# Nanobody design against a Mycobacteriaceae AMP-binding enzyme

Target, an AMP-binding enzyme from Mycobacteriaceae (possibly a single domain of it): EQVKIRGYRIELGEIRSALAGLDGIEQAAVIAREDSPGDKRLVGYVTESVTGAADPADIRARLGQRLPAYMVPAAVVVLDALPLTVNGKLNVRALPAPEYIEREKYCAP

Starting nanobody (both chains are numbered sequentially, not by an antibody scheme): DVQLQESGGGLVQAGGSLRLSCAASGSILSFRAMGWWRQAPGKEREFVARIVRGEPPLLADSVKGRFTISIDSAENTLALQMNRLKPEDTAVYYCFAQRGVRYWGQGTQVTVSS

Nothing here was tested at the bench; all structures and effects on binding are a model's predictions.

## CDR2 and nearby positions

The first design makes the swap E55L in CDR2 of the starting nanobody, the initial template. Predicted binding is much weaker. Binder Glu55 has no steady contact with the target, yet with leucine there the model cannot place the nanobody reliably. The contacts do not explain this result.

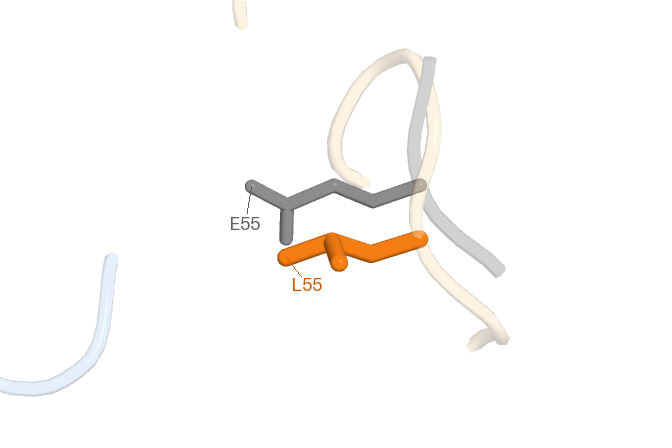
Close-up of E55L with no target residue near enough to draw; in all close-ups the old side chain is gray, the new one orange and target residues blue. Dashes in these pictures mark polar contacts in a single prediction; a bond that most other predictions lack is treated as absent in the text.

Pairing R50L in CDR2 with R99K in CDR3 is expected to reduce affinity sharply. Binder Arg50 lies against target Thr51 and hydrogen-bonds to its backbone, while binder Arg99 only grazes target Asp80. The variant has no dependable binding mode. Leucine cannot make that side-chain hydrogen bond, so R50L is the likelier cause, though this design does not separate the swaps.

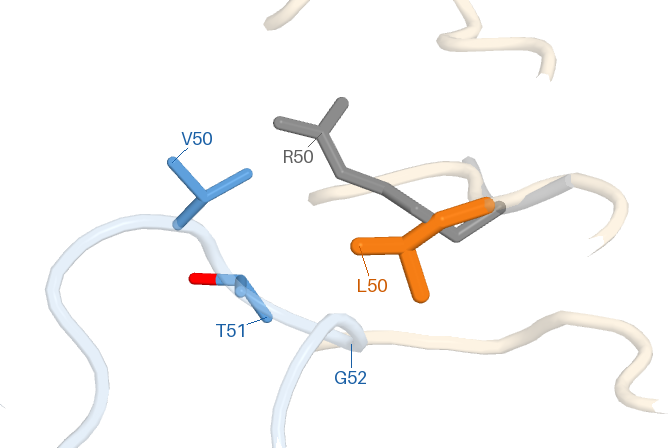
R50L, with the variant overlaid on the template's pose, beside target Val50, Thr51 and Gly52.

For V52I in CDR2 together with R99I in CDR3, the predicted effect is strongly negative. Binder Val52 rests on target Thr51, and Arg99 sits at the fringe of target Asp80. After the swaps, the complex is too uncertain to read. A larger residue at 52 may crowd Thr51, or an uncharged, branched one at 99 may suit the loop poorly.

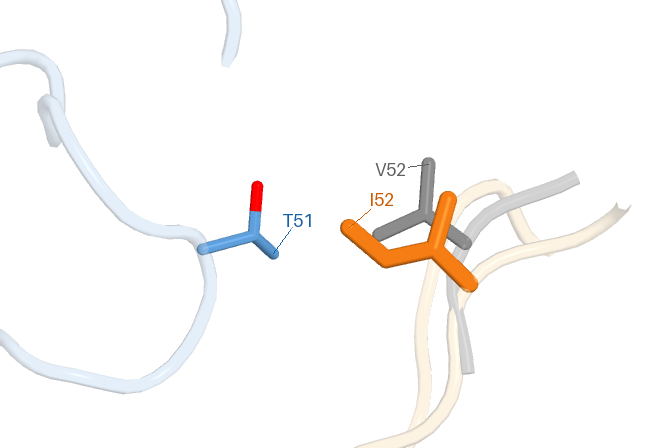
V52I beside target Thr51.

The next design combines R53K in CDR2 with F96A at the base of CDR3, and predicted binding is stronger. Neither arginine nor lysine at 53 holds a steady target contact. Binder Phe96 lies on target Gly52, whereas the alanine makes no lasting contact.

The surroundings rearrange. Binder Arg32 and Ala33 in CDR1 gain contact with target Thr51. Framework Trp37 trades its hydrogen bond to the backbone of target Gly52 for packing against that residue and loses touch with target Ala54, while framework Phe47 leaves Gly52. Removing the bulky ring may let this target loop settle differently, but neither swap is tested alone. Both enter the template.

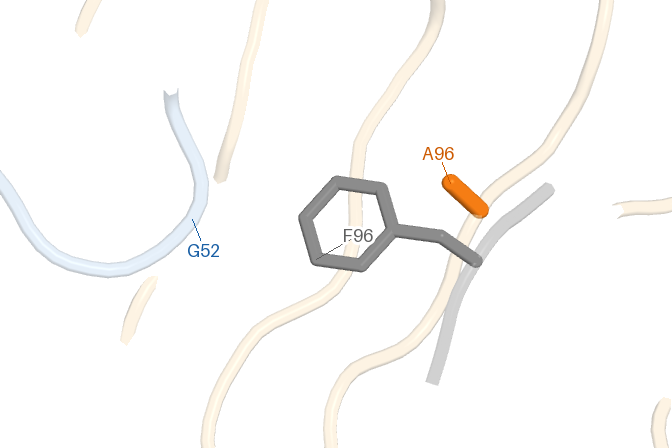
F96A beside target Gly52.

## CDR3 along the target strands

With G100N and R102L, both in CDR3, predicted binding is far weaker. Binder Gly100 uses its backbone to hydrogen-bond with target Asp80, including a backbone-to-backbone bond. Binder Arg102 forms a salt bridge with target Glu48, hydrogen-bonds to the backbone of Ala54 and lies against Gly52 and Val78. The model finds no convincing fit for the variant. Leucine lacks arginine's charge and hydrogen-bond donors, and asparagine may restrict the backbone at 100, so either could be responsible.

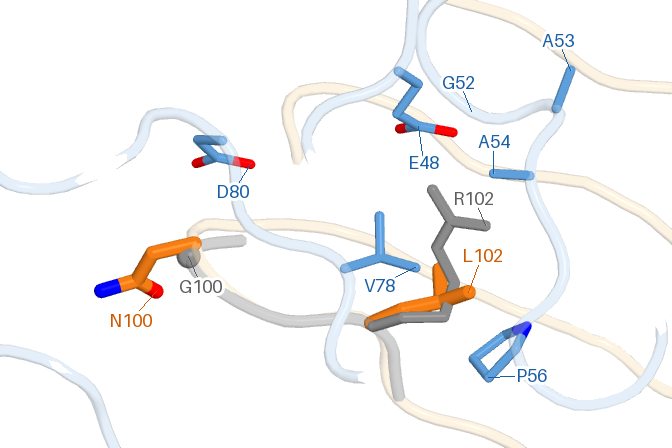
R102L and G100N, overlaid on the template's pose, with target Glu48, Gly52, Ala53, Ala54, Pro56, Val78 and Asp80.

Combining E55L with V101I in CDR3 is expected to reduce affinity greatly. Binder Glu55 still has no steady partner, and Val101 only brushes target Val77, Val78, Leu79 and Pro96. The variant's placement is uncertain. Since E55L alone gave the same outcome on the starting nanobody, this design says little about isoleucine at 101.

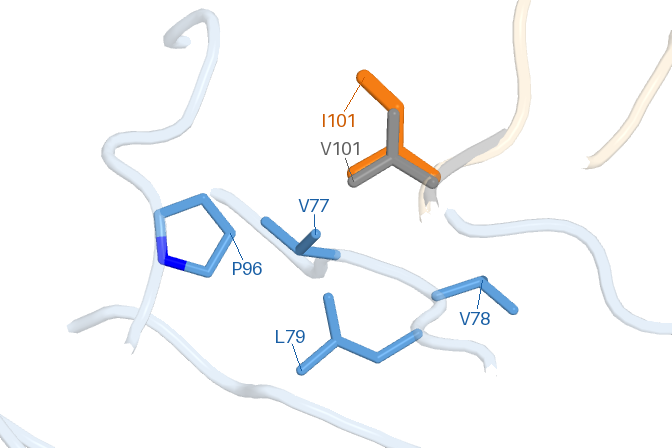
V101I, overlaid on the template's pose, near target Val77, Val78, Leu79 and Pro96.

## The target loop from Val50 to Ala54

R50K and R102K turn a CDR2 arginine and a CDR3 arginine into lysines, and the predicted effect is strongly negative. In the template, Arg50 bonds to the backbone of target Thr51 and rests on Gly52, while Arg102 links target Glu48 and the Ala54 backbone. No reliable complex emerges with the lysines. Because charge is preserved, arginine's reach and its flat, hydrogen-bonding guanidinium group probably matter at one or both sites.

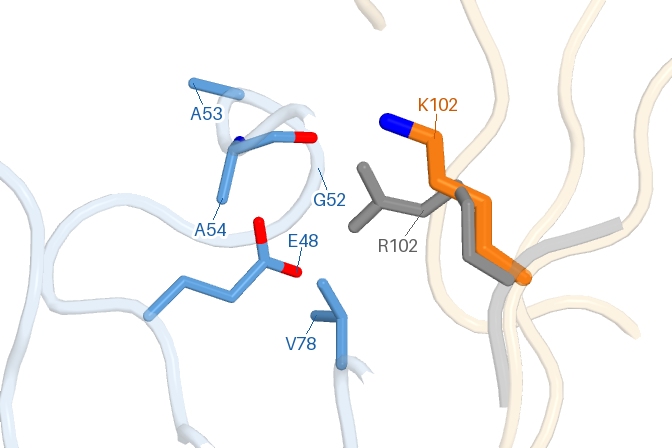
R102K, overlaid on the template's pose, with target Glu48, Gly52, Ala53, Ala54 and Val78.

Predicted binding is also much weaker for R50T with Q98W in CDR3. Binder Gln98 hydrogen-bonds to target Asp80 and to the backbone of Val78, and Arg50 holds the Thr51 backbone. The variant cannot be positioned with confidence. Threonine is probably too short to stand in for arginine, and tryptophan is far bulkier than glutamine, without an amide that both donates and accepts hydrogen bonds.

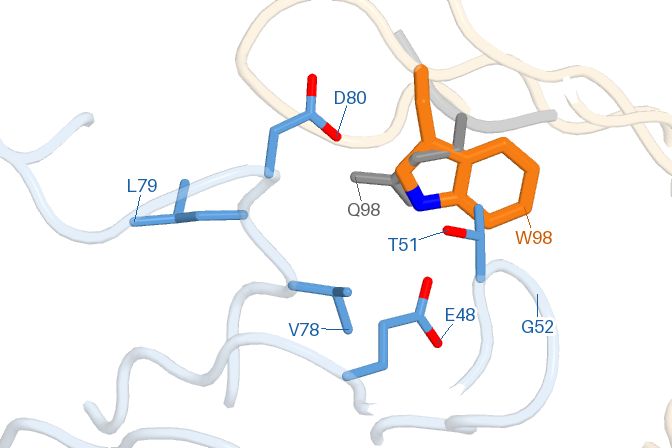
Q98W among target Glu48, Thr51, Gly52, Val78, Leu79 and Asp80.

A design carrying R50F and R102K is expected to reduce affinity severely. The swaps remove the arginines that bond to target Thr51, Glu48 and Ala54, and the model settles on no clear arrangement. Phenylalanine could in principle cover target Gly52, but its ring offers the Thr51 backbone no conventional hydrogen bond. Its share of the loss cannot be separated from that of R102K.

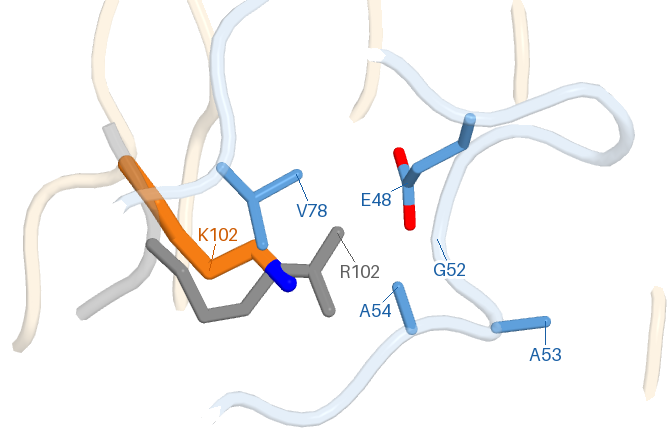
R102K with target Glu48, Gly52, Ala53, Ala54 and Val78.

## Around target Asp80

For R99K alone, the predicted effect is positive. Lysine at this CDR3 position, like arginine, makes only glancing contact with target Asp80. Elsewhere, binder Arg32 loses its salt bridge to Asp80, so the contacts offer no clear reason for the gain. The result does suggest that R50L drove the earlier loss when paired with R99K, although the template differed then. Lys99 is carried forward.

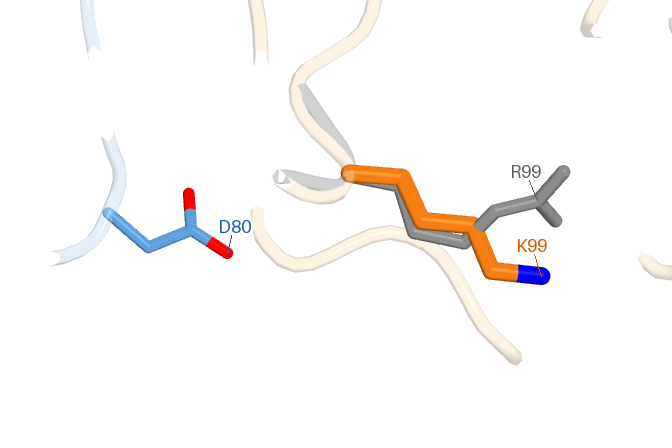
R99K beside target Asp80.

G100N with V101S, adjacent swaps in CDR3, makes predicted binding far weaker. The template's Gly100 is bonded through its backbone to target Asp80, and Val101 lightly touches target Val77, Val78, Leu79 and Pro96. The variant has no well-defined position on the target. Asparagine at 100 is shared with an earlier large loss, but a small polar serine may also be a poor match for these nonpolar neighbours.

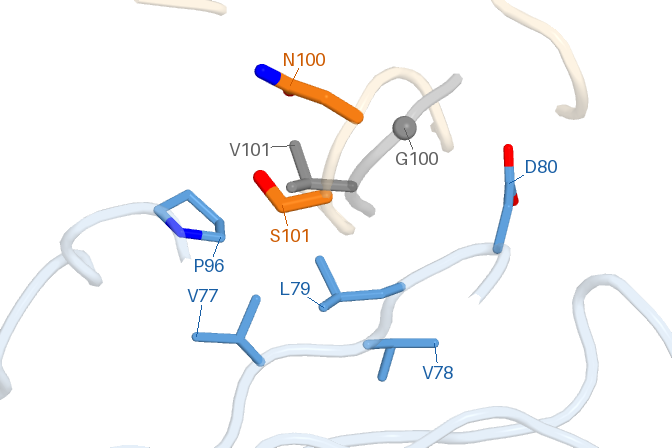
G100N and V101S near target Val77, Val78, Leu79, Asp80 and Pro96.

The pair R50Y and K99S is expected to reduce affinity by a wide margin. It replaces binder Arg50, with its hold on target Thr51 and Gly52, and Lys99, at the edge of target Asp80. Again the modelled complex is unreliable. Tyrosine can donate a hydrogen bond, but its rigid ring may not deliver it where arginine does. Losing the positive charge near Asp80 could also contribute.

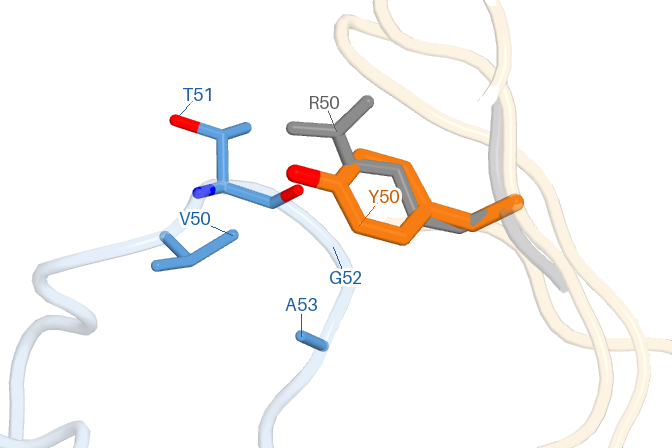
R50Y, overlaid on the template's pose, with target Val50, Thr51, Gly52 and Ala53.

## Contacts at target Thr51, Val77 and Asp80

With V52A in CDR2 and V101I in CDR3, predicted binding is stronger. Alanine at 52 keeps the contact that valine made with target Thr51. At 101, valine's light touches give way to isoleucine settled against target Val77. The extra carbon plausibly improves the fit to this nonpolar strand residue, though the gain belongs to the pair. It also supports E55L as the cause of the earlier loss alongside V101I. Both swaps join the template.

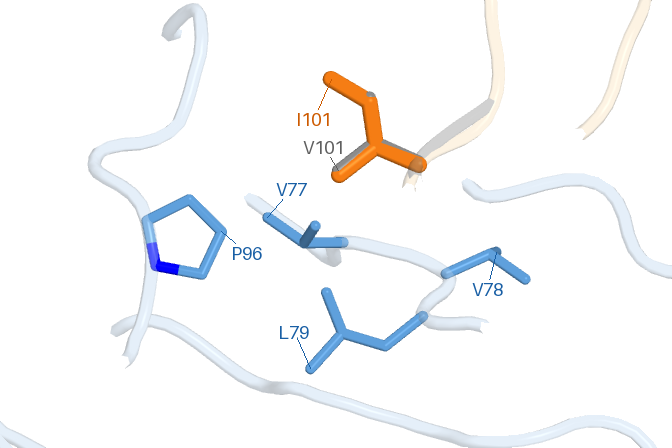
V101I near target Val77, Val78, Leu79 and Pro96.

A33D in CDR1 leaves predicted binding about the same. Aspartate keeps alanine's contact with target Thr51 but brings a negative charge close to target Glu48. Meanwhile, binder Arg32 gains a salt bridge to Glu48, Arg50 gains packing against Thr51, and Arg102 loses touch with target Val78. These gains and costs may cancel. The template keeps Ala33.

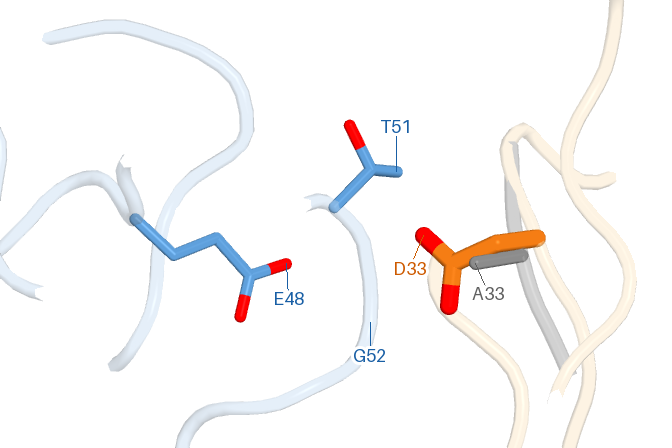
A33D beside target Glu48, Thr51 and Gly52.

The predicted effect of E55Q in CDR2 with G100R in CDR3 is strongly negative. Glutamine at 55 just skims target Thr51, as glutamate does in this template. Arginine at 100 keeps the backbone-to-backbone bond with target Asp80 but loses glycine's other hydrogen bond to it, and binder Gln98 loses its bond to Asp80 too. No salt bridge forms in return. A side chain at 100 seems to disturb this network, although losing the charge at 55 may also matter.

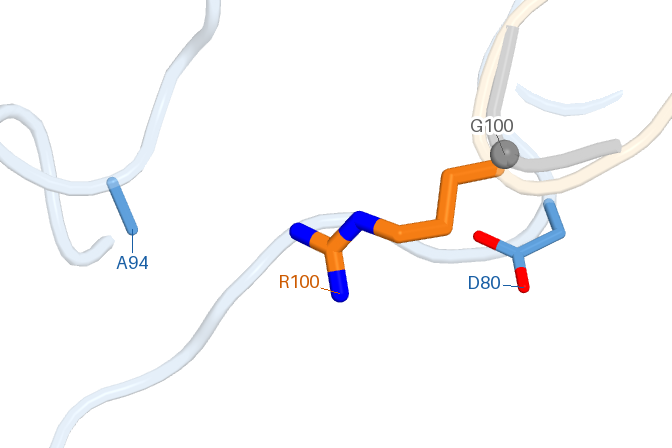
G100R with target Asp80 and Ala94.

Swapping A33V in CDR1 and I101T in CDR3 is expected to reduce affinity substantially. Valine at 33 still meets target Thr51, and threonine at 101 still meets target Val77. However, binder Arg32 loses contact with Thr51 and Arg102 with target Val78. The branched valine may displace its neighbour, or threonine's hydroxyl may suit Val77 less well than a hydrocarbon side chain.

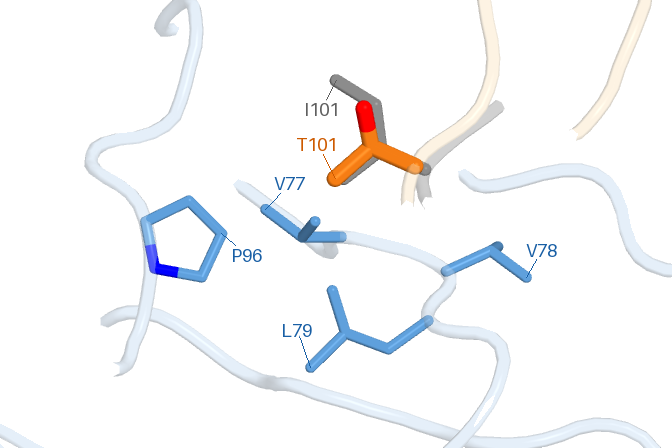
I101T near target Val77, Val78, Leu79 and Pro96.

With G100S as the only swap, predicted binding is much weaker. Binder Gly100 makes its backbone bonds to target Asp80 in the template, but the serine variant cannot be placed with any certainty. Even a small side chain is enough for a large predicted loss. Together with the asparagine and arginine designs, this suggests that CDR3 needs either the backbone angles that glycine allows or the space it leaves.

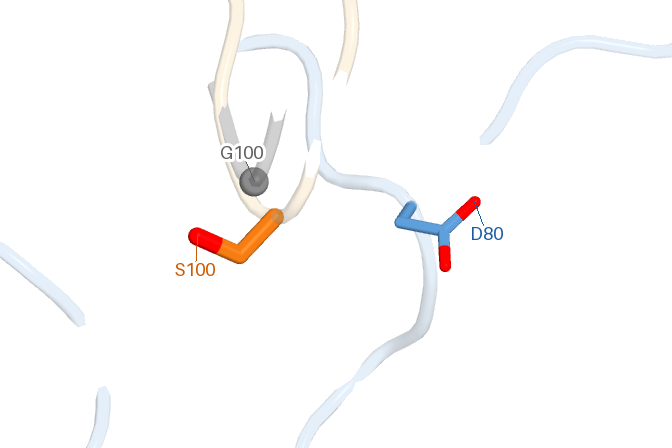
G100S beside target Asp80.

## The resulting complex

The best design overall carries V52A, R53K, F96A, R99K and V101I. Its predicted binding is much stronger than the starting nanobody's, and its interface is modelled with confidence.

Final nanobody: DVQLQESGGGLVQAGGSLRLSCAASGSILSFRAMGWWRQAPGKEREFVARIAKGEPPLLADSVKGRFTISIDSAENTLALQMNRLKPEDTAVYYCAAQKGIRYWGQGTQVTVSS

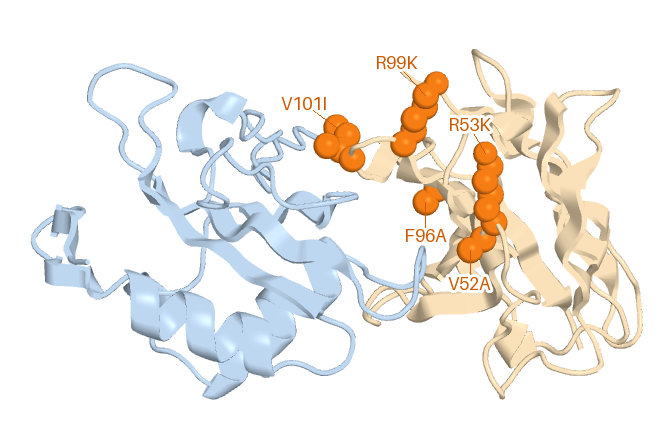
The whole final complex, with the target pale blue, the binder pale orange and side chains that differ from the start as orange spheres.

## What this target wants from a binder

The predictions favor a CDR3 that hydrogen-bonds along target Val78 and Asp80, with glutamine at binder position 98 and glycine at 100. They favor arginine at 102 to reach target Glu48 and Ala54, and arginine at 50 to hold the Thr51 backbone. Every design replacing one of these fares far worse, but only Gly100 is tested alone.

Around that polar core, the favored binder has a nonpolar isoleucine at 101 against target Val77, small residues at 33, 52 and 96, and lysine at 53 and 99. Of the retained swaps, only R99K shows a predicted benefit by itself. The framework contributes as well, though no swap probes it: binder Arg45 forms a salt bridge with target Asp55, and Trp37, Phe47 and Trp104 supply aromatic contacts to target Ala53 or Asp55.

The clearest things to avoid are a side chain at binder position 100 and leucine in place of Glu55, despite how little that residue touches the target. With less certainty, the predictions also disfavor replacing Arg50 or Arg102, even with lysine, adding bulk at 52 or 98, and putting a polar residue at 101.